# An antibody Fv against Elysia crispata transmembrane protein 254

An acidic aspartate, set among tyrosines and aliphatic side chains on a largely helical surface, marked the site studied on transmembrane protein 254 from Elysia crispata. The binder was an antibody Fv. Every structure and every gain, loss or tie in binding described here was computed, not measured.

Target sequence: MANKDKAVFDKNFFALPKFRWMLVGVPPILFFGLTAYKPNLIPVSLGFVRNASLHLAENYPKAAQLVCGAILFGHSFEAAYAGYLCIDAGMTISTTIKWVSSTFVFGFPSLVLRLQPYLRNVEKSQP

Starting Fv: VH: EVKLLESGPGLVAPSESLSITCTISGFFMWFIHVSWIRQPPGKGLEWLGVISIVGAEKFNSLFKSRLSITRDNSKSQVFLEMDSLQTDDTAMYYCAKWTGDFPYMYWGQGTSVTVSS VL: EIVMTQSPKFMSTSIGDRVNITCKATQNRVEKNTWYQQKPGQSPQALIFLTILKFTGVPARFTGSGSGTDFTLTINNVKSEDLADYFCLQSHKTNQTFGSGTKLEIK

Structure prediction before any mutation:
């Protein structure tokens, strides 16, 4: 709080989610994706993770597919909104694609924890 | 059809505070910025401030110590609060919505506020 | 900070005349300029946006022009329904600056 810099809008600004959010979010997406459609691609070296995947694929295949669909739908909606926010703010097409892609992969951590706070800080800092 | 409707107290005593509600219908709040503008009788337009699409407030420097703007997207409402009113704050108060790619304002009908003892 | 100076402040004109209303910014930059018409007892209505583009339903006699710091609204063949106040608005990011206004009266 002591060294608050005046934020300036940068039309090329892009940042990935914090590394901790990437570690928490990506493995579950891969797990359910592979469980729903290609469980045999999960390496044997992952042990109980592979066994959980095979158990879900054998006993609850429609539930696994439903989870993937829900993730896809939610992330797609968030990614579209991220694109809208980028265009509304005047970001470049290249930067907009980066934000849409990051939000499609990571969802909430990209949109709510990176893009929206950036825009909020820039908008508050300008007279 | 997009409509913005301001609702305020009409009459306010000097030194008291003003609270005006802007209700927006026909458009999702998630996609718009909302500005507040006033017009004293017989005078030009004065920009008061804006609350952005992501919830950032910005105020005209002449008024920033007295203003607060908030939004409630679930209710489709934006709120203007102004403290320490004086007689020269008598004006028609408008809310207006806009977007960054189409920055023209779509205005409400306005609400008249008179500050009188 | 940008200050918008609008002139004239008051204009009395006859039906059929040509009227020019100017709006001048204190800084040289390309900005988005919008013209509004405010008829008595009404809220402002958009006429011209992005300096030259007409809003839907705006008569052809209204035209916008200008660049940099100087912007003009031109009304050709003034009609009695053009009795109104006219304002320019310049937007820069989330900042908005109104011109001082022009009251147009018909003789």

Residues are numbered sequentially along each chain, not by an antibody scheme. In the starting model, the aspartate, target D88, lay by heavy-chain CDR-H1 and CDR-H3. CDR-H1 also met target Y81 and Y84, CDR-H2 stretched from Y84 to the target's C-terminal tail, and light-chain CDR-L3 reached that tail too. Each variant was made from, and compared with, the best design at that point, called the parent sequence.

## The target's tyrosines, aspartate and tail

For the heavy-chain F31D variant, predicted affinity declined sharply. F31 in CDR-H1 had rested against target Y81 and Y84, with a backbone hydrogen bond to Y84. The variant could not be placed reliably, so its contacts are unknown, but a short, charged side chain was probably a poor substitute for a nonpolar ring between tyrosines.

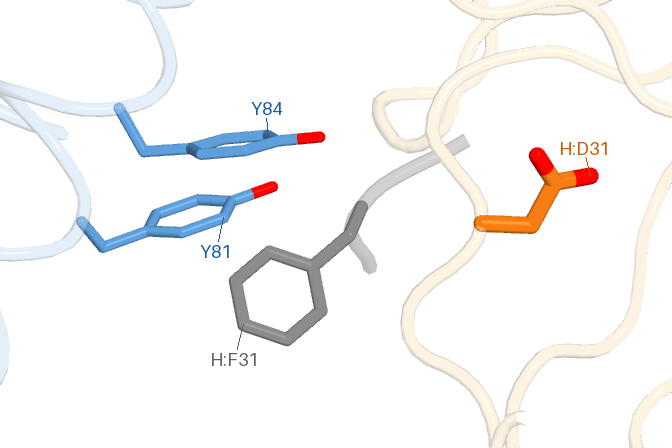
Heavy-chain F31D laid onto the parent's pose near target Y81 and Y84, with the old side chain gray, the new one orange and target residues blue. In every panel, a dashed line is a polar contact in that particular model; some don't hold up in repeat predictions, and the text doesn't count them.

The heavy-chain I53A/light-chain K93G variant was predicted to bind far more loosely than the parent sequence. I53 in CDR-H2 had nestled against target Y84 and L85, while K93 in CDR-L3 only grazed Q126. No dependable pose emerged. Losing the isoleucine's hydrophobic bulk is a plausible cause, though the edits were not separated.

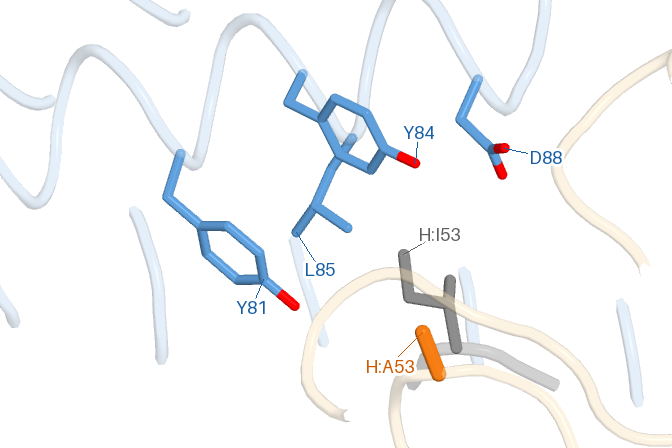
Heavy-chain I53A laid onto the parent's pose, with target Y81, Y84, L85 and D88.

Following light-chain N95R, the Fv was predicted to bind about as strongly as before. Arginine kept this CDR-L3 position's hydrogen bond to the backbone of target P127 and added packing there. Heavy-chain K58, however, lost its hold on P127 and bonded to the target's E123 backbone instead. The changes may have cancelled, and the edit was not kept.

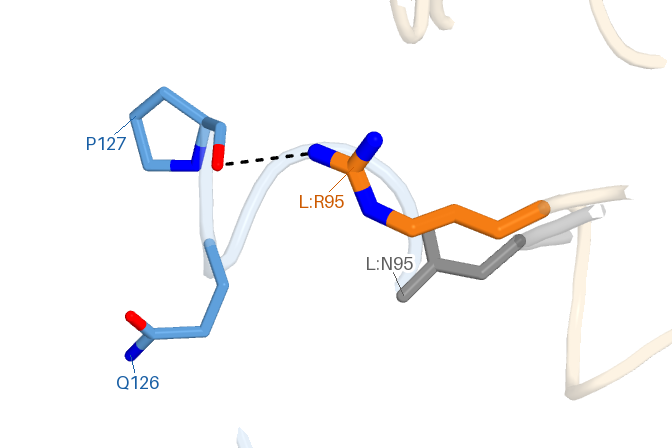
Light-chain N95R beside target Q126 and P127.

With heavy-chain F31V applied, modelled binding weakened greatly, and the Fv had no reliable placement. Valine is nonpolar but short and branched, so it probably could not span target Y81 and Y84 as phenylalanine had.

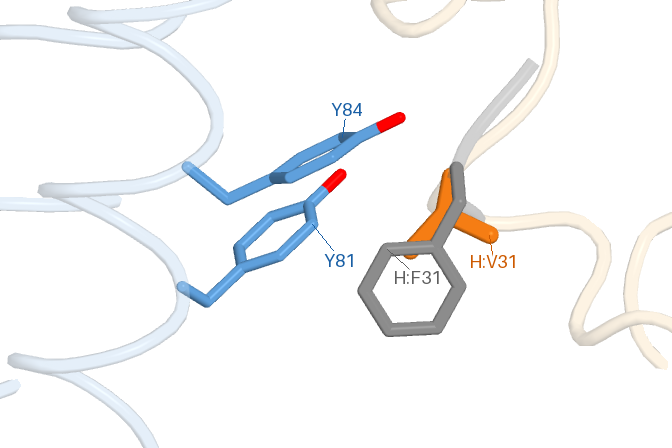
Heavy-chain F31V with target Y81 and Y84.

In predicted binding, the heavy-chain H33R variant was impaired. This CDR-H1 position traded a hydrogen bond to target D88 for a salt bridge. Elsewhere in the heavy chain, G100 lost its backbone hydrogen bond to D88, I53 came away from target L85, and K58 stopped packing against P127. The longer arginine apparently paired its charge at the expense of the surrounding fit.

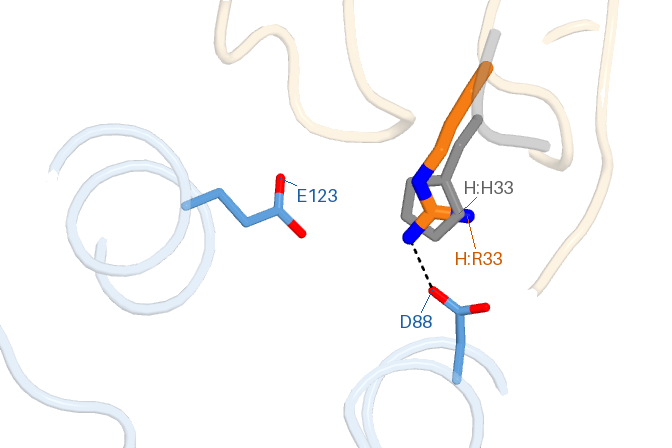
Heavy-chain H33R with target D88 and E123.

## The helical face under CDR-H1 and CDR-H2

For heavy-chain F31L/V54R, computed affinity fell steeply. Besides removing the ring at target Y81 and Y84, this replaced V54 in CDR-H2, which had sat among target L85, Q116, L119 and R120 and hydrogen-bonded to R120 through its backbone. An arginine there might be crowded, or repelled by R120. With an uncertain pose and paired edits, neither can be singled out.

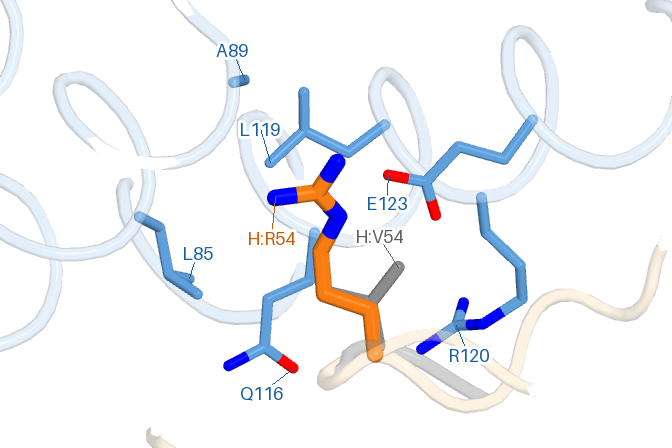
Heavy-chain V54R laid onto the parent's pose among target L85, Q116, L119, R120 and E123.

The heavy-chain F31K variant was expected to be a much looser binder than the parent sequence, and its position on the target was unresolved. Lysine is long enough to reach target Y81 and Y84, but its flexible, charged side chain presumably could not reproduce a flat, nonpolar face.

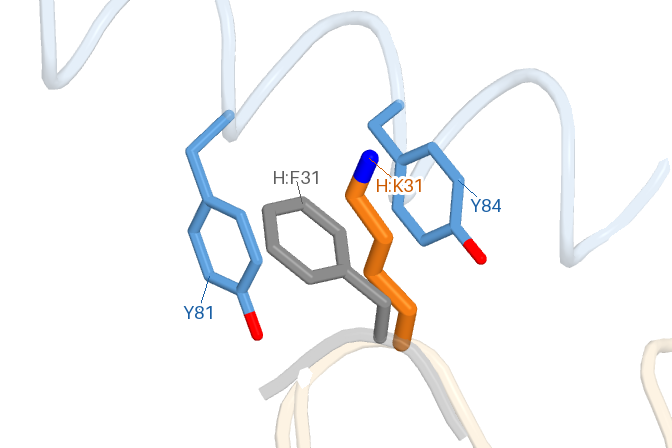
Heavy-chain F31K laid onto the parent's pose at target Y81 and Y84.

After heavy-chain W30M, the Fv was expected to bind roughly as well as before. Like the tryptophan, methionine at this CDR-H1 position leaned on target Y81 and kept the backbone hydrogen bond to it, and it also reached F77. The indole ring therefore seemed dispensable, but the edit offered no clear gain and was not retained.

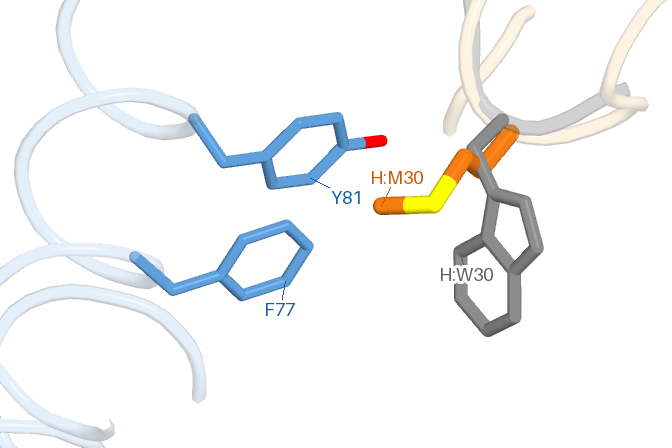
Heavy-chain W30M beside target F77 and Y81.

When heavy-chain V54G/light-chain N95Q was applied, predicted binding weakened severely, leaving no trustworthy pose. Glycine removed the side chain seated among target L85, Q116, L119 and R120, while glutamine lengthened the one bonded to the P127 backbone. Lost valine packing is a reasonable suspect, but it was not isolated.

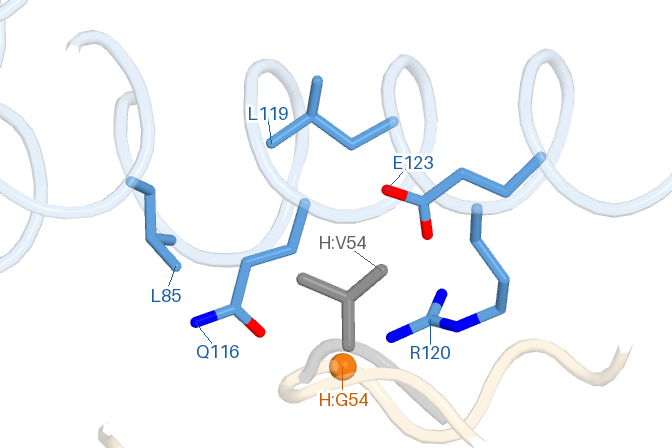
Heavy-chain V54G laid onto the parent's pose, with target L85, Q116, L119, R120 and E123.

The heavy-chain F31K/light-chain N95S variant was heavily impaired in modelled binding and could not be positioned with confidence. F31K alone had already caused a large drop, so this revealed little about serine at the target's P127.

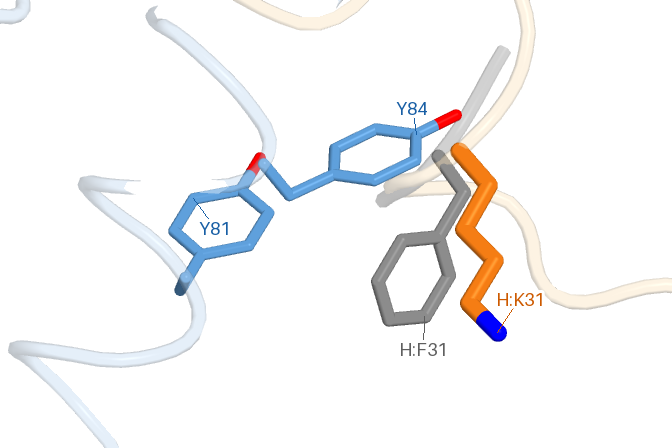
Heavy-chain F31K, from the paired variant, laid onto the parent's pose near target Y81 and Y84.

For heavy-chain F31Y, predicted affinity dropped sharply. Tyrosine kept the ring that had met target Y81 and Y84 and added only a hydroxyl, yet no reliable pose was found. The contacts do not explain this. Taken with the other substitutions, it suggests that the position needed both phenylalanine's shape and its lack of polar groups.

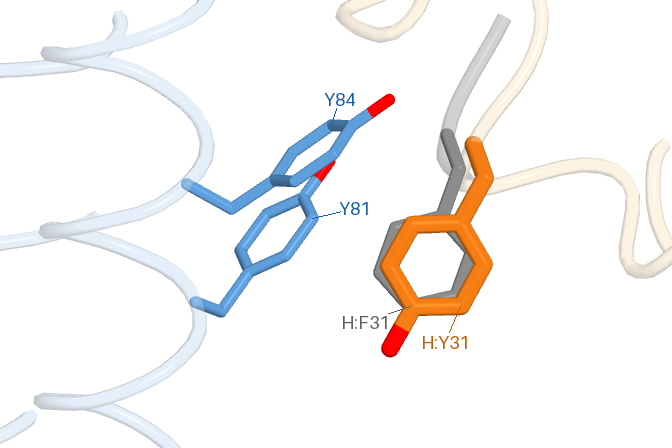
Heavy-chain F31Y laid onto the parent's pose beside target Y81 and Y84.

## The CDR3 loops and the surroundings of D88

The heavy-chain T99E/D101S variant was predicted to bind more tightly than the parent sequence. In CDR-H3, D101 had held a negative charge close to target D88, whereas the neutral serine only brushed I87 and D88. Position 99 made marginal contact with target Y84 and D88 both before and after. Relief of charge repulsion is a plausible explanation, although E99 brought an acid of its own and neither edit was tested alone. This variant became the parent sequence.

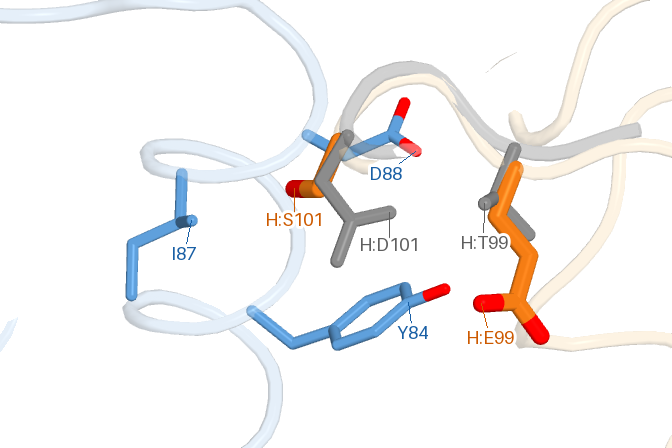
Heavy-chain T99E/D101S with target Y84, I87 and D88.

Following heavy-chain G100H, the Fv was predicted to bind far more weakly. The CDR-H3 glycine's backbone hydrogen bond to target D88 disappeared, and histidine made only glancing contact. Heavy-chain H33, which lay snugly against D88 in the new parent sequence, lost that packing. A bulky side chain here seemed to disturb the fit around the aspartate.

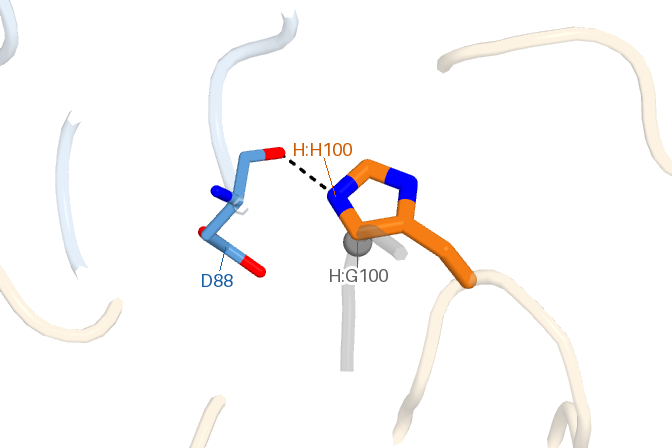
Heavy-chain G100H beside target D88.

With light-chain K93R applied, modelled binding strengthened. The CDR-L3 lysine had by now settled against target Q126, while the arginine lay against F9. Light-chain T94 gained packing with target E123, and heavy-chain K58 gave up its hydrogen bond to the P127 backbone. Arginine's flat guanidinium group suits aromatic rings, which may explain the net gain. The edit joined the parent sequence.

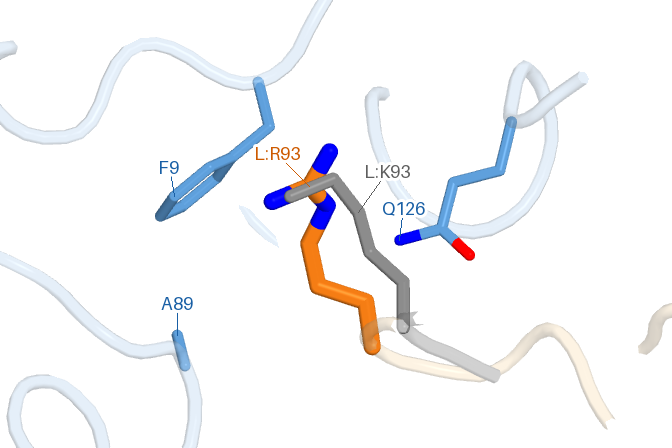
Light-chain K93R with target F9, A89 and Q126.

Predicted binding was greatly impaired in the heavy-chain V54P/light-chain N95L variant, which had no dependable pose. Proline restricts the backbone and lacks an amide hydrogen, so it may have disrupted the packing and backbone bond that V54 made around target R120. N95 now scarcely reached target Q126, but a contribution from the leucine cannot be excluded.

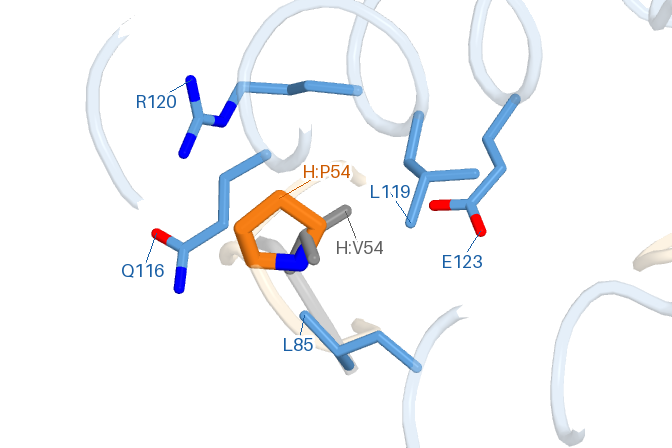
Heavy-chain V54P laid onto the parent's pose among target L85, Q116, L119, R120 and E123.

For heavy-chain G100Y, computed affinity declined steeply. Tyrosine preserved the backbone hydrogen bond to target D88 and added side-chain contact with it, and light-chain R93 gained a hydrogen bond to the target's A89 backbone. The one loss, shared with G100H, was heavy-chain H33's packing against D88. Crowding could account for both variants, though the contacts alone hardly explain so large a fall.

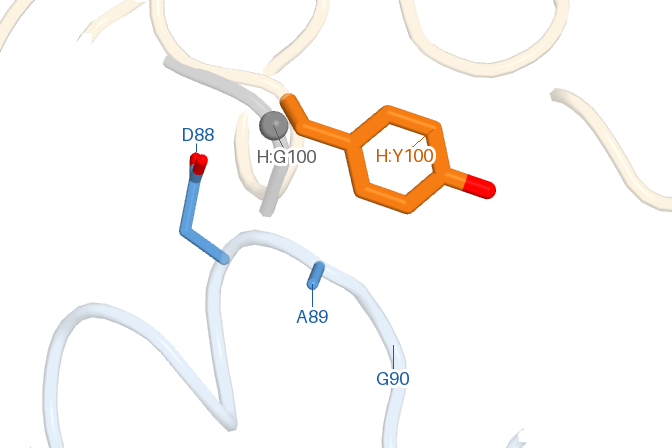
Heavy-chain G100Y near target D88, A89 and G90.

The heavy-chain H33G/I53F variant was modelled as a far looser binder than the parent sequence, and its placement was uncertain. Glycine removed the side chain that had touched and hydrogen-bonded to target D88, while phenylalanine put a larger ring where isoleucine had met Y84 and L85. Either edit, or both, could have been responsible.

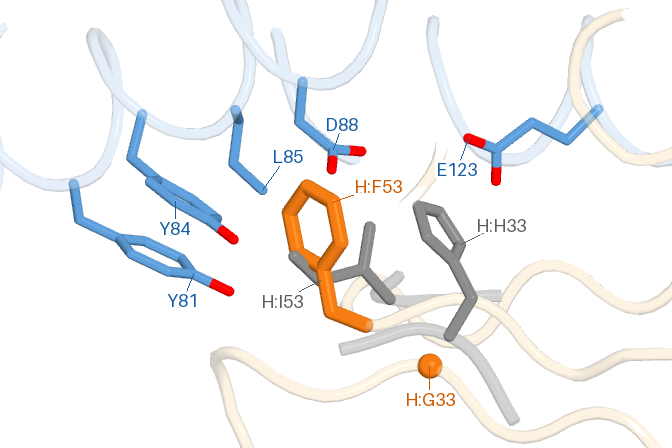
Heavy-chain H33G/I53F laid onto the parent's pose, with target Y81, Y84, L85, D88 and E123.

## The interface as a whole

The best design combined heavy-chain T99E/D101S with light-chain K93R. It was predicted to bind far better than the starting Fv, with a modelled interface of moderate confidence.

Final Fv: VH: EVKLLESGPGLVAPSESLSITCTISGFFMWFIHVSWIRQPPGKGLEWLGVISIVGAEKFNSLFKSRLSITRDNSKSQVFLEMDSLQTDDTAMYYCAKWEGSFPYMYWGQGTSVTVSS VL: EIVMTQSPKFMSTSIGDRVNITCKATQNRVEKNTWYQQKPGQSPQALIFLTILKFTGVPARFTGSGSGTDFTLTINNVKSEDLADYFCLQSHRTNQTFGSGTKLEIK

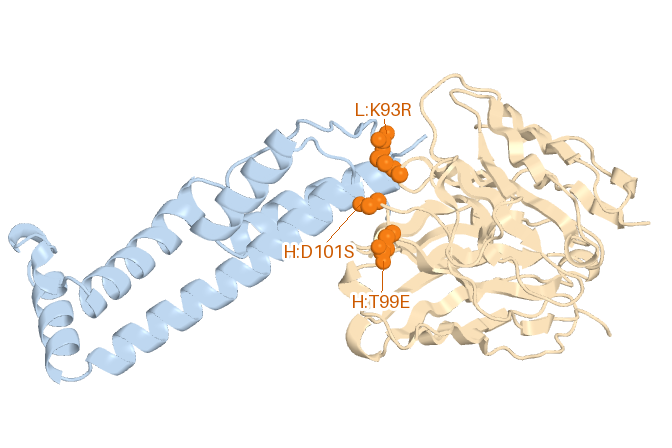
The final complex, with the target pale blue, the Fv pale orange and side chains that differ from the start shown as orange spheres.

On the helical face, the predictions favored phenylalanine at heavy-chain 31 against target Y81 and Y84, while position 30 accepted tryptophan or methionine. They also favored keeping the branched, nonpolar heavy-chain I53 and V54 against Y84, L85 and the L119 region, although these were only changed alongside other edits. Heavy-chain S52 and A56 contacted target E123 but were never varied.

Around target D88, the predictions favored histidine at heavy-chain 33, glycine at 100, and a neutral serine at 101 together with glutamate at 99. At the edge of the site, they preferred arginine at light-chain 93, facing target F9, while light-chain 95 tolerated asparagine or arginine. They argued against replacing heavy-chain F31, even with tyrosine, against bulky rings at heavy-chain 100, against a salt bridge to D88 that costs neighboring contacts, and probably against an acid close to D88.